# Replacing residues in a nanobody against ribonuclease P protein

The target is the ribonuclease P protein component from Eubacteriales.

Target sequence: MKKILTLKKNYEFRYVLNKGKVYYGNQIIVYINKNKKYTNILGIAINTKLGKAVRRNRVKRLIRENYRIINKDIEQGYNIVFLWNKNINIKQANYFEIKKDMKNIFKRAKLM

Starting nanobody, numbered sequentially along the chain: QVQLQESGGGLVQAGGSLRLSCAASGRTSSIDAMGWFRQAPGKEREFVAAIFSEDGSTYDADSVKGRFAISRDNAKNTVYLQMNSLKPEDTAVYYCAAISSESFRLTESDFDYWGQGTQVTVSS

Predicted structure:
């Protein structure tokens, strides 16, 4: 099983979130920026104001589960940062809604 | 609690320069970034520039790139916006704002603290 490569440093998140292209789903928001590597690199940043740690960690797990599958079928070489849509209550996080969002976003970004 | 106090606004001729200052007080050690937004009459408030406390990295809106520069005092409680080559379209109320919520994004909703604003008017 391939390991998911992830962003490690705060400046990596800041760069993608402030220079990357944004795509809006119903539950998630995705920022995408071309990197200089051969693989996609995942970031997940859920604002602490959006809910308690248990709720934020559940959202992160749902995003990672969906990403692990979909990343096999998308173009490589991008830094990809997921955020939660603040207009949706974090308690309503749904695996299949996130899957639908993720597929639609990657098609619009021409990674799919 | 963080309080922000802007200064340095005023009237200036097109092509001129102004320097805005923003002094932070209170729980300043919790500030992750400080920056500037502006709001022209009848328009939505827009991002201008910001600087992150961790590494001093800066981000500017495209509309001001090359003309405005954000910087930080060595004391790290004051940020400045140097505004050069001013145009009438830069006329706005300029707001200092700060992030203390660990957000890496610089959108309006990510800023937790706001100053009262200072007027900048650029005459033609």
């Amino acid at each position: 099983m391939k390991k998911i490569l992830t962003l490690k440093k705060n400046y990596e998140f800041r760069y993608v979130l402030n220079k990357g292209k944004v795509y809006y789903g119903n539950q998630i928001i995705v920022y995408i920026n071309k990197n200089k590597k051969y693989t996609n690199i995942l970031g997940i940043a859920i604002n602490t104001k959006l809910g308690k740690a248990v709720r934020r960690n559940r959202v992160k797990r749902l995003i990672r589960e969906n990403y692990r599958i979909i990343n096999k079928d998308i173009e490589q070489g991008y830094n990809i940062v997921f955020l939660w849509n603040k207009n949706i209550n974090i308690k309503q996080a749904n695996y299949f809604e996130i899957k639908k969002d993720m597929k639609n976003i990657f098609k619009r970004a021409k990674l799919m | 609690q963080v309080q922000l106090q802007e200064s340095g606004g005023g009237l200036v001729q097109a092509g001129g320069s102004l320097r805005l200052s923003c002094a932070a007080s209170g729980r300043t050690s919790s500030i992750d970034a400080m920056g500037w937004f502006r709001q022209a009459p009848g328009k939505e408030r827009e991002f201008v520039a910001a600087i992150f406390s961790e590494d001093g990295s800066t981000y500017d809106a495209d509309s001001v790139k090359g003309r405005f520069a954000i910087s930080r005092d060595n004391a790290k409680n004051t940020v400045y916006l140097q505004m050069n080559s001013l145009k009438p379209e830069d006329t706005a109320v300029y707001y200092c704002a700060a992030i203390s919520s660990e957000s890496f994004r610089l959108t309006e909703s990510d800023f937790d603290y706001w100053g009262q604003g200072t007027q900048v008017t650029v005459s033609s």

All structures and effects of sequence changes described here are computational predictions, not measurements.

## 1. S109I and D112G

The first mutant alters the nanobody's CDR3 loop, where S109 grazes target K49 and K86, and D112 forms a salt bridge with K49. The S109I/D112G mutant is predicted to lose affinity for the target, so the starting design remains the incumbent.

No reliable binding pose emerges. Removing the negative charge opposite K49 is a plausible cause, but the isoleucine may also contribute.

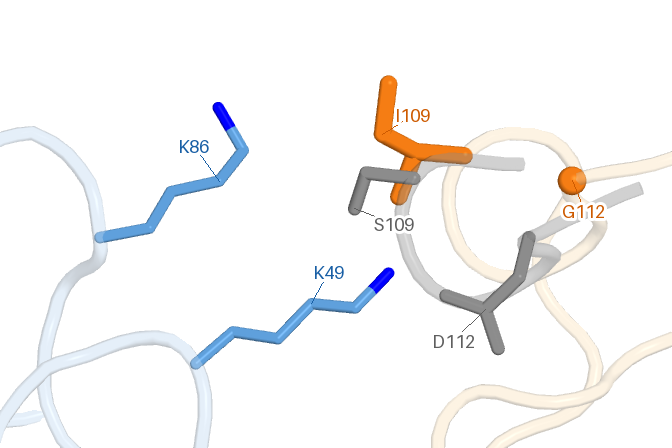
S109I and D112G near target K49 and K86, with old side chains in gray, new ones in orange and target residues in blue. Each close-up shows one of several predicted models, with close polar atoms joined by dashes; some don't hold up in repeat predictions, and the text doesn't count them.

## 2. D112L

Here nanobody D112 changes alone, trading the carboxylate that pairs with target K49 for a hydrophobic leucine. Next to the incumbent, the D112L mutant is expected to bind far worse, and it is set aside.

Its placement on the target is uncertain. Neither leucine nor glycine can complement lysine's charge, which suggests that the salt bridge helps anchor the starting design.

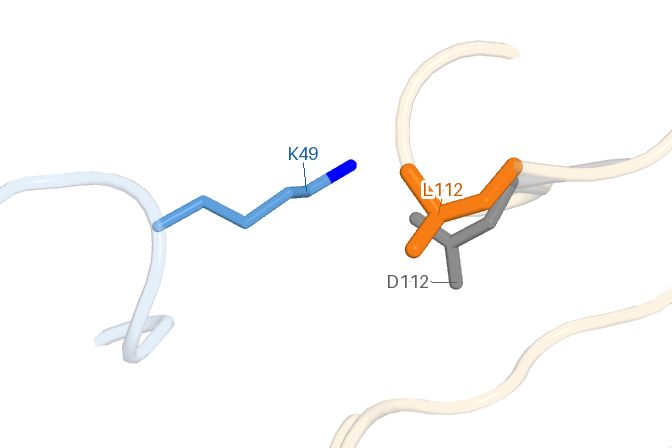
D112L beside target K49, with the mutant laid onto the incumbent's pose.

## 3. R105K

In CDR3, R105 lies against target L17, Y31 and L83 and hydrogen-bonds to Y31. Replacing it with lysine gives a predicted loss of affinity, and the incumbent stays.

The mutant has no dependable pose. Since lysine keeps the positive charge, the position probably draws on something more, such as arginine's reach or its flat, hydrogen-bonding guanidinium group.

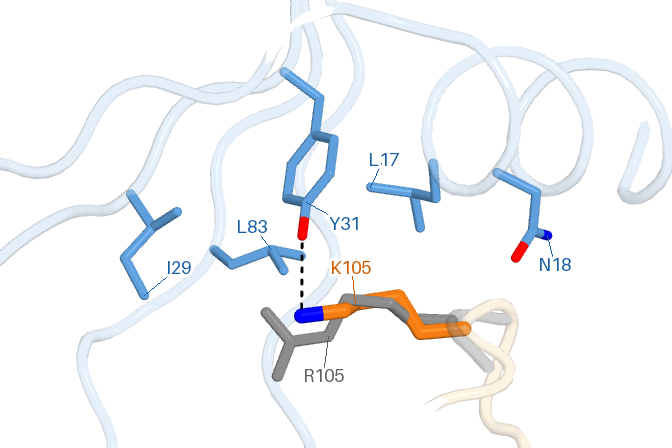
R105K with target L17, N18, I29, Y31 and L83.

## 4. S101R and S109G

Two CDR3 serines change: S101, which rests on target K49, and S109, which brushes K49 and K86. With S101R and S109G in place, predicted binding falls, and neither is kept.

The new contacts cannot be assigned with confidence. An arginine beside K49 could be repelled, and a glycine could loosen the loop, but this mutant cannot separate those effects.

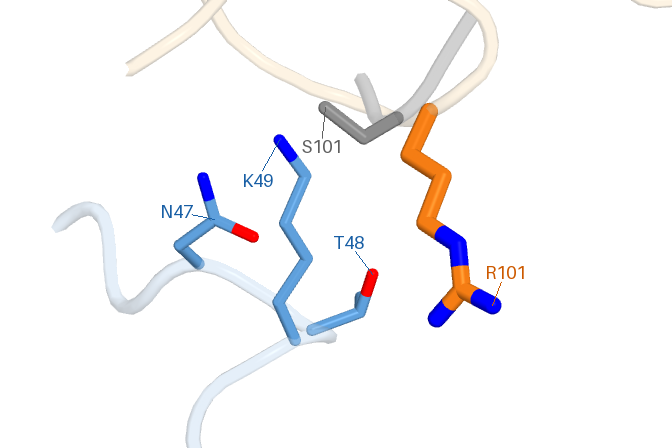
S101R near target N47, T48 and K49.

## 5. R105N

Asparagine, short and neutral, replaces the nanobody arginine that contacts target L17, Y31 and L83. R105N greatly weakens computed binding, so arginine is retained.

No convincing complex is found. The penalty exceeds that for lysine, as might be expected when both length and charge are given up.

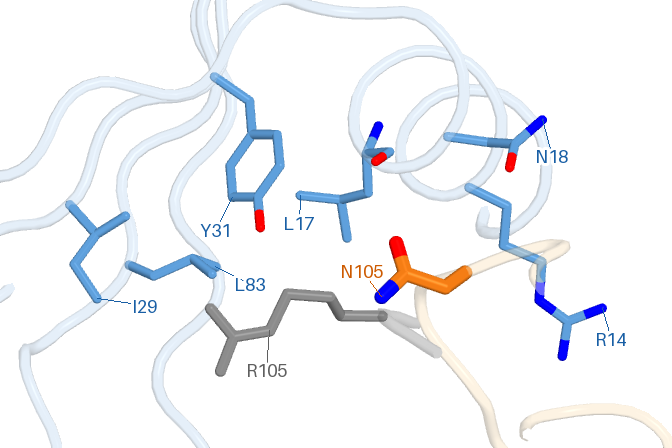
R105N among target R14, L17, N18, I29, Y31 and L83.

## 6. F104Y

This replacement adds a hydroxyl to F104 in CDR3, whose ring sits against target N10, F13, R14 and L17 and whose backbone hydrogen-bonds to N18. The F104Y mutant is predicted to keep roughly the affinity of the incumbent, which stays in place.

Tyrosine preserves those contacts, adds a hydrogen bond to target N10 and reaches A45. Extra contacts need not bring a net gain: a new hydrogen bond may only repay the cost of taking its partners out of water.

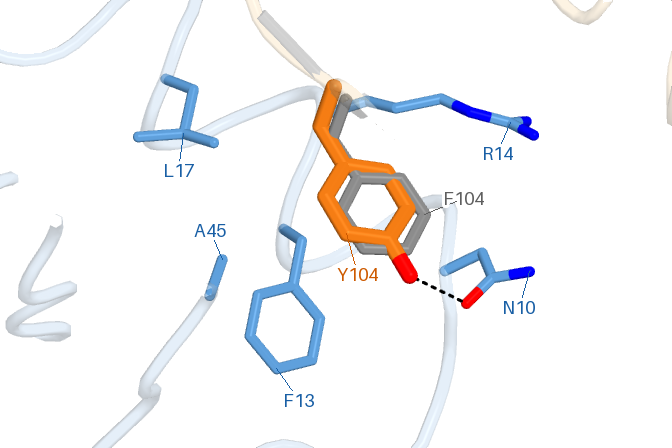
F104Y with target N10, F13, R14, L17 and A45.

## 7. L106N

CDR3 residue L106 leans on target N18 and makes a backbone hydrogen bond to it. Asparagine is similar in size but polar. Compared with the incumbent, the L106N mutant is modelled to bind far worse and is dropped.

It settles into no clear pose. Asparagine has the same backbone groups available, so the leucine side chain probably matters, either through packing or by holding the loop in shape.

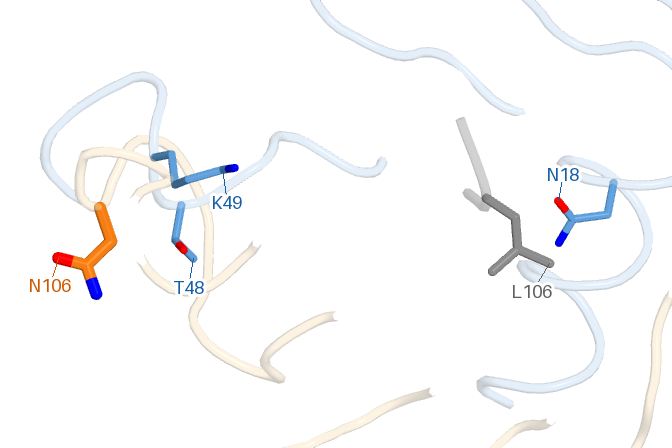
L106N overlaid on the incumbent's pose, with target N18, T48 and K49.

## 8. S57Q and Y59F

In the nanobody's CDR2, S57 only skims target R14, while Y59 lies against N18 and K19. The S57Q/Y59F mutant shows a large predicted gain in affinity. It becomes the incumbent, and both replacements carry forward.

Q57 packs against target Y11 and R14, hydrogen-bonding to R14 and to the backbone of Y11. F59 keeps the N18 and K19 contacts and adds R14 and Y15. Glutamine likely spans a gap that serine cannot, and the ring may sit more snugly without its hydroxyl, though neither replacement can be credited alone.

Meanwhile, nanobody S101 and D112 lose their contacts with target K49. A salt bridge that seemed important at the start thus appears dispensable in this arrangement.

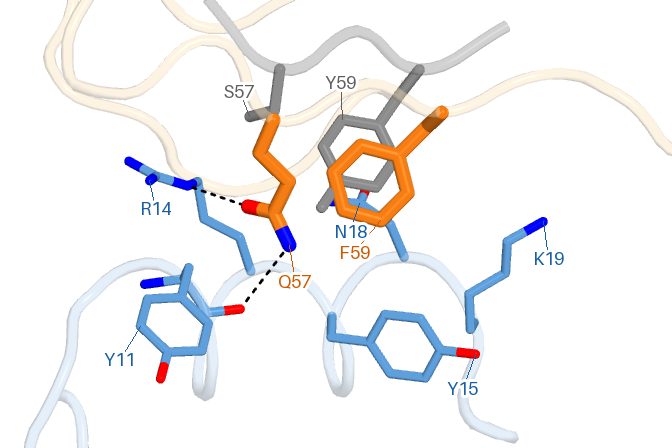
S57Q and Y59F with target Y11, R14, Y15, N18 and K19.

## 9. F104G

Glycine removes the whole nanobody side chain that touches target N10, F13, R14 and L17. With F104G in place, predicted binding stays about level, and the incumbent keeps its phenylalanine.

The backbone hydrogen bond to target N18 survives, but the ring's packing disappears, as does the hydrogen bond from nanobody R105 to target Y31. The contacts do not explain why this costs so little. Taken with F104Y, it suggests that the backbone matters more here than the side chain.

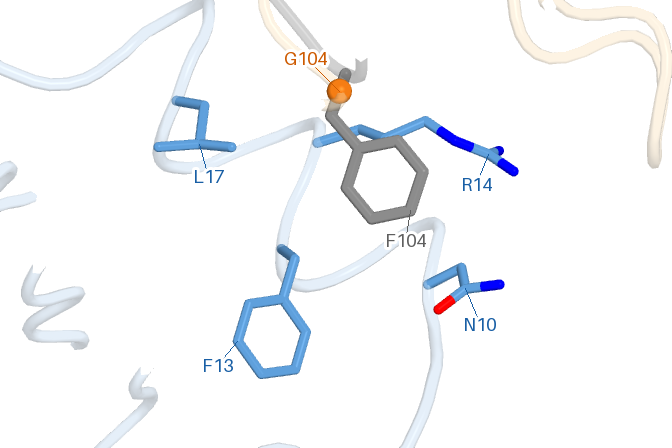
F104G facing target N10, F13, R14 and L17.

## 10. F52L and F59I

Two CDR2 rings become branched aliphatic side chains. F52 contacts target R14, and F59 covers R14, Y15, N18 and K19. Together, F52L and F59I sharply weaken modelled binding, so both rings stay.

The mutant cannot be placed reliably. Hydrophobicity alone seems insufficient at one or both positions, perhaps because flat aromatic faces suit the target's arginine and tyrosine better.

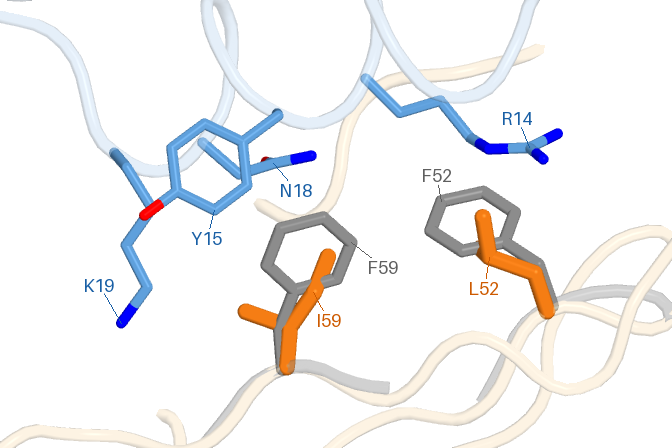
F52L and F59I superimposed on the incumbent's pose, with target R14, Y15, N18 and K19.

## 11. E54D and D55Y

The CDR2 acids E54 and D55 both form salt bridges with target R14, and E54 also touches and hydrogen-bonds to N10. The E54D/D55Y mutant is expected to lose affinity and is not adopted.

The shorter D54 still pairs with R14 but no longer reaches N10, while Y55 finds no lasting contact. Elsewhere, nanobody Q57 loses its hydrogen bond to R14, and F104 picks up target A45. A thinner polar network around R14 and N10 is the likely cause, with each replacement's share unknown.

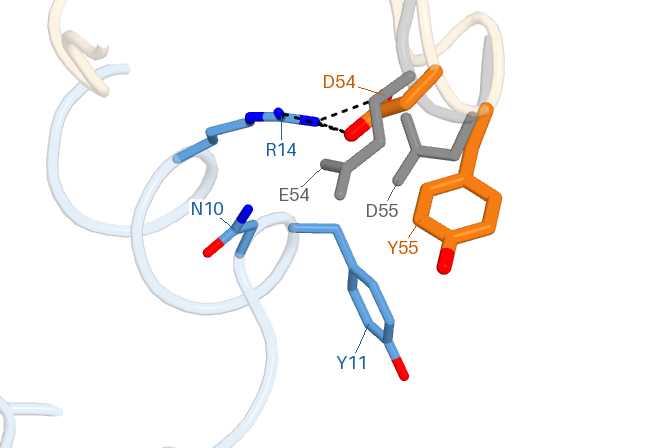
E54D and D55Y near target N10, Y11 and R14.

## 12. E54L and R105M

Two charged nanobody residues become hydrophobic. E54 engages target N10 and R14, while R105 rests on L17 and Y31 and hydrogen-bonds to the latter. Next to the incumbent, the E54L/R105M mutant is predicted to bind far worse, and it is discarded.

L54 makes no stable contact. M105 preserves the packing on L17 and Y31 without the hydrogen bond, and nanobody F104 again gains target A45. The lost polar interactions probably account for the drop, although either site could dominate.

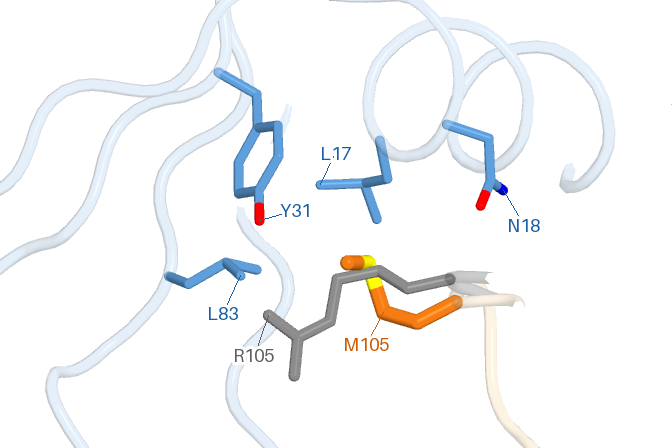
R105M with target L17, N18, Y31 and L83.

## 13. E102H

Histidine replaces E102, a CDR3 residue with no persistent target contact. For E102H, the prediction is a gain in affinity. This mutant becomes the incumbent, adding H102 to Q57 and F59.

H102 makes no persistent contact either, so direct interactions do not explain the gain. A change in the loop's preferred shape or its charge balance is possible, but remains conjecture.

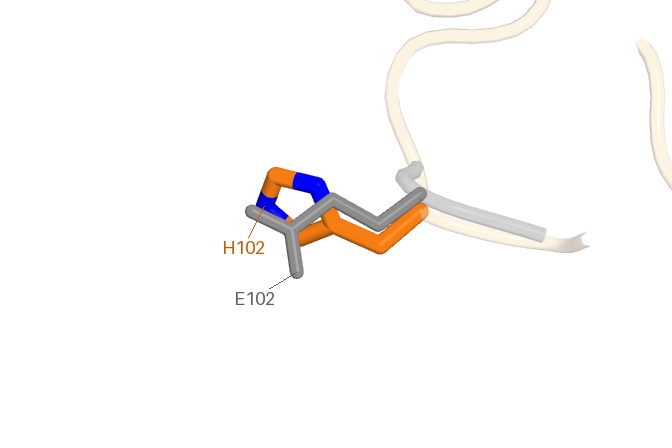
E102H, with no target residue close enough to be drawn.

## 14. R105N

Asparagine is now tried at position 105 of the updated incumbent, where arginine still lies on target L17 and Y31 and hydrogen-bonds to Y31. With R105N in place, computed binding falls steeply, and arginine stays.

N105 touches L17 and also hydrogen-bonds to Y31, but no longer packs against that tyrosine. A hydrogen bond alone therefore seems insufficient. Arginine's combination of length, charge and a flat polar tip may be what every substitute tried here lacks.

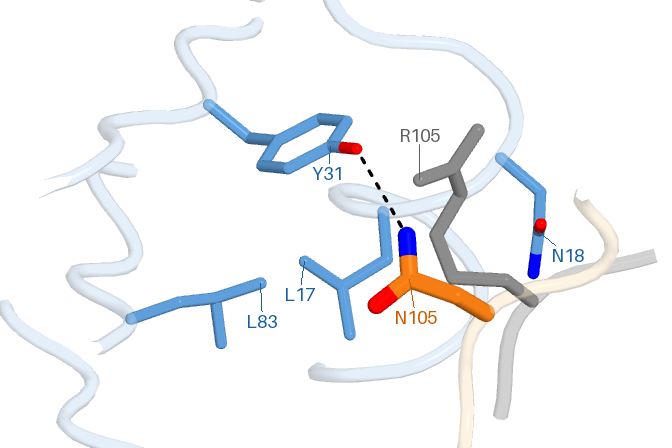
R105N beside target L17, N18, Y31 and L83.

## 15. E54Y and R105E

Tyrosine replaces the nanobody glutamate that engages target N10 and R14, and glutamate replaces the arginine lying on target L17 and Y31. E54Y and R105E together greatly weaken predicted binding, leaving the incumbent unchanged.

There is no trustworthy pose to inspect. Removing an acid from beside R14 and reversing the charge at position 105 could each be harmful, in line with earlier mutants at these sites.

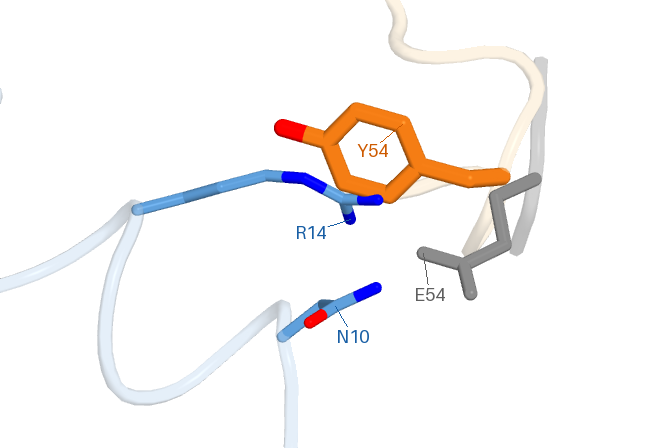
E54Y placed on the incumbent's pose, near target N10 and R14.

## 16. F59Y and L106F

Nanobody F59, which contacts target R14, Y15, N18 and K19, reverts to tyrosine. L106, which meets target N18 through packing and a backbone hydrogen bond, grows into phenylalanine. The F59Y/L106F mutant is predicted to lose a great deal of affinity and is not kept.

Its binding pose is unresolved. The hydroxyl may undo some of the earlier CDR2 gain, or the larger ring may disturb CDR3 near N18. Because they change together, the result does not isolate the value of F59.

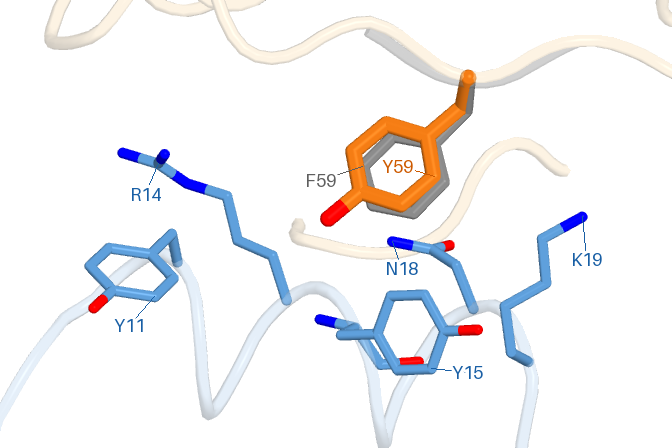
F59Y laid onto the incumbent's pose, with target Y11, R14, Y15, N18 and K19.

## The resulting design

The best design overall carries S57Q, Y59F and E102H. It is predicted to bind far better than the starting nanobody, with moderate confidence in the modelled interface.

Final sequence: QVQLQESGGGLVQAGGSLRLSCAASGRTSSIDAMGWFRQAPGKEREFVAAIFSEDGQTFDADSVKGRFAISRDNAKNTVYLQMNSLKPEDTAVYYCAAISSHSFRLTESDFDYWGQGTQVTVSS

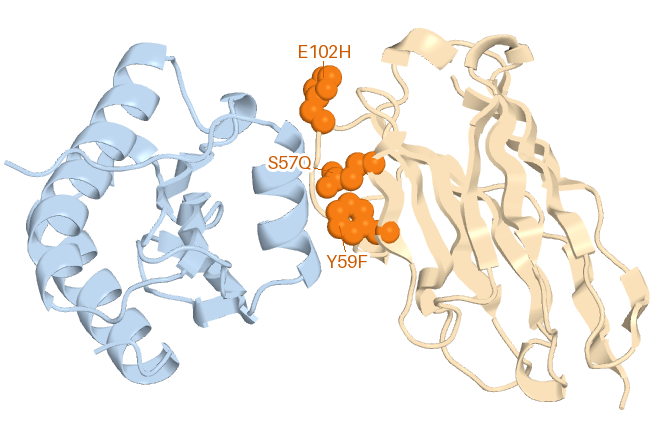
The final complex, with the target in pale blue, the nanobody in pale orange and the S57Q, Y59F and E102H side chains as orange spheres.

## What this target wants from a binder

The predictions favor a binder that covers the target's helical stretch from N10 to K19 and reaches Y31 on a nearby strand.

CDR2 works best when it surrounds target R14. The favored arrangement has acids at 54 and 55 for salt bridges, with glutamate at 54 long enough to reach target N10 as well. Glutamine at 57 bonds to R14 and the Y11 backbone, and phenylalanines at 52 and 59 supply aromatic packing. These preferences come from paired replacements, so they are best read as a set.

In CDR3, the predictions favor arginine at 105 against target L17 and Y31, leucine at 106, and backbone hydrogen bonds from 104 and 106 to target N18. Position 104 tolerates tyrosine or glycine despite its extensive packing, whereas histidine is preferred to glutamate at 102 without any steady contact. Aspartate at 112 is favored at least in the starting design, where it pairs with target K49.

The changes to avoid are shortening or neutralizing R105, putting a small polar residue such as asparagine at 106, making both CDR2 rings aliphatic, and stripping away the acids that face target R14.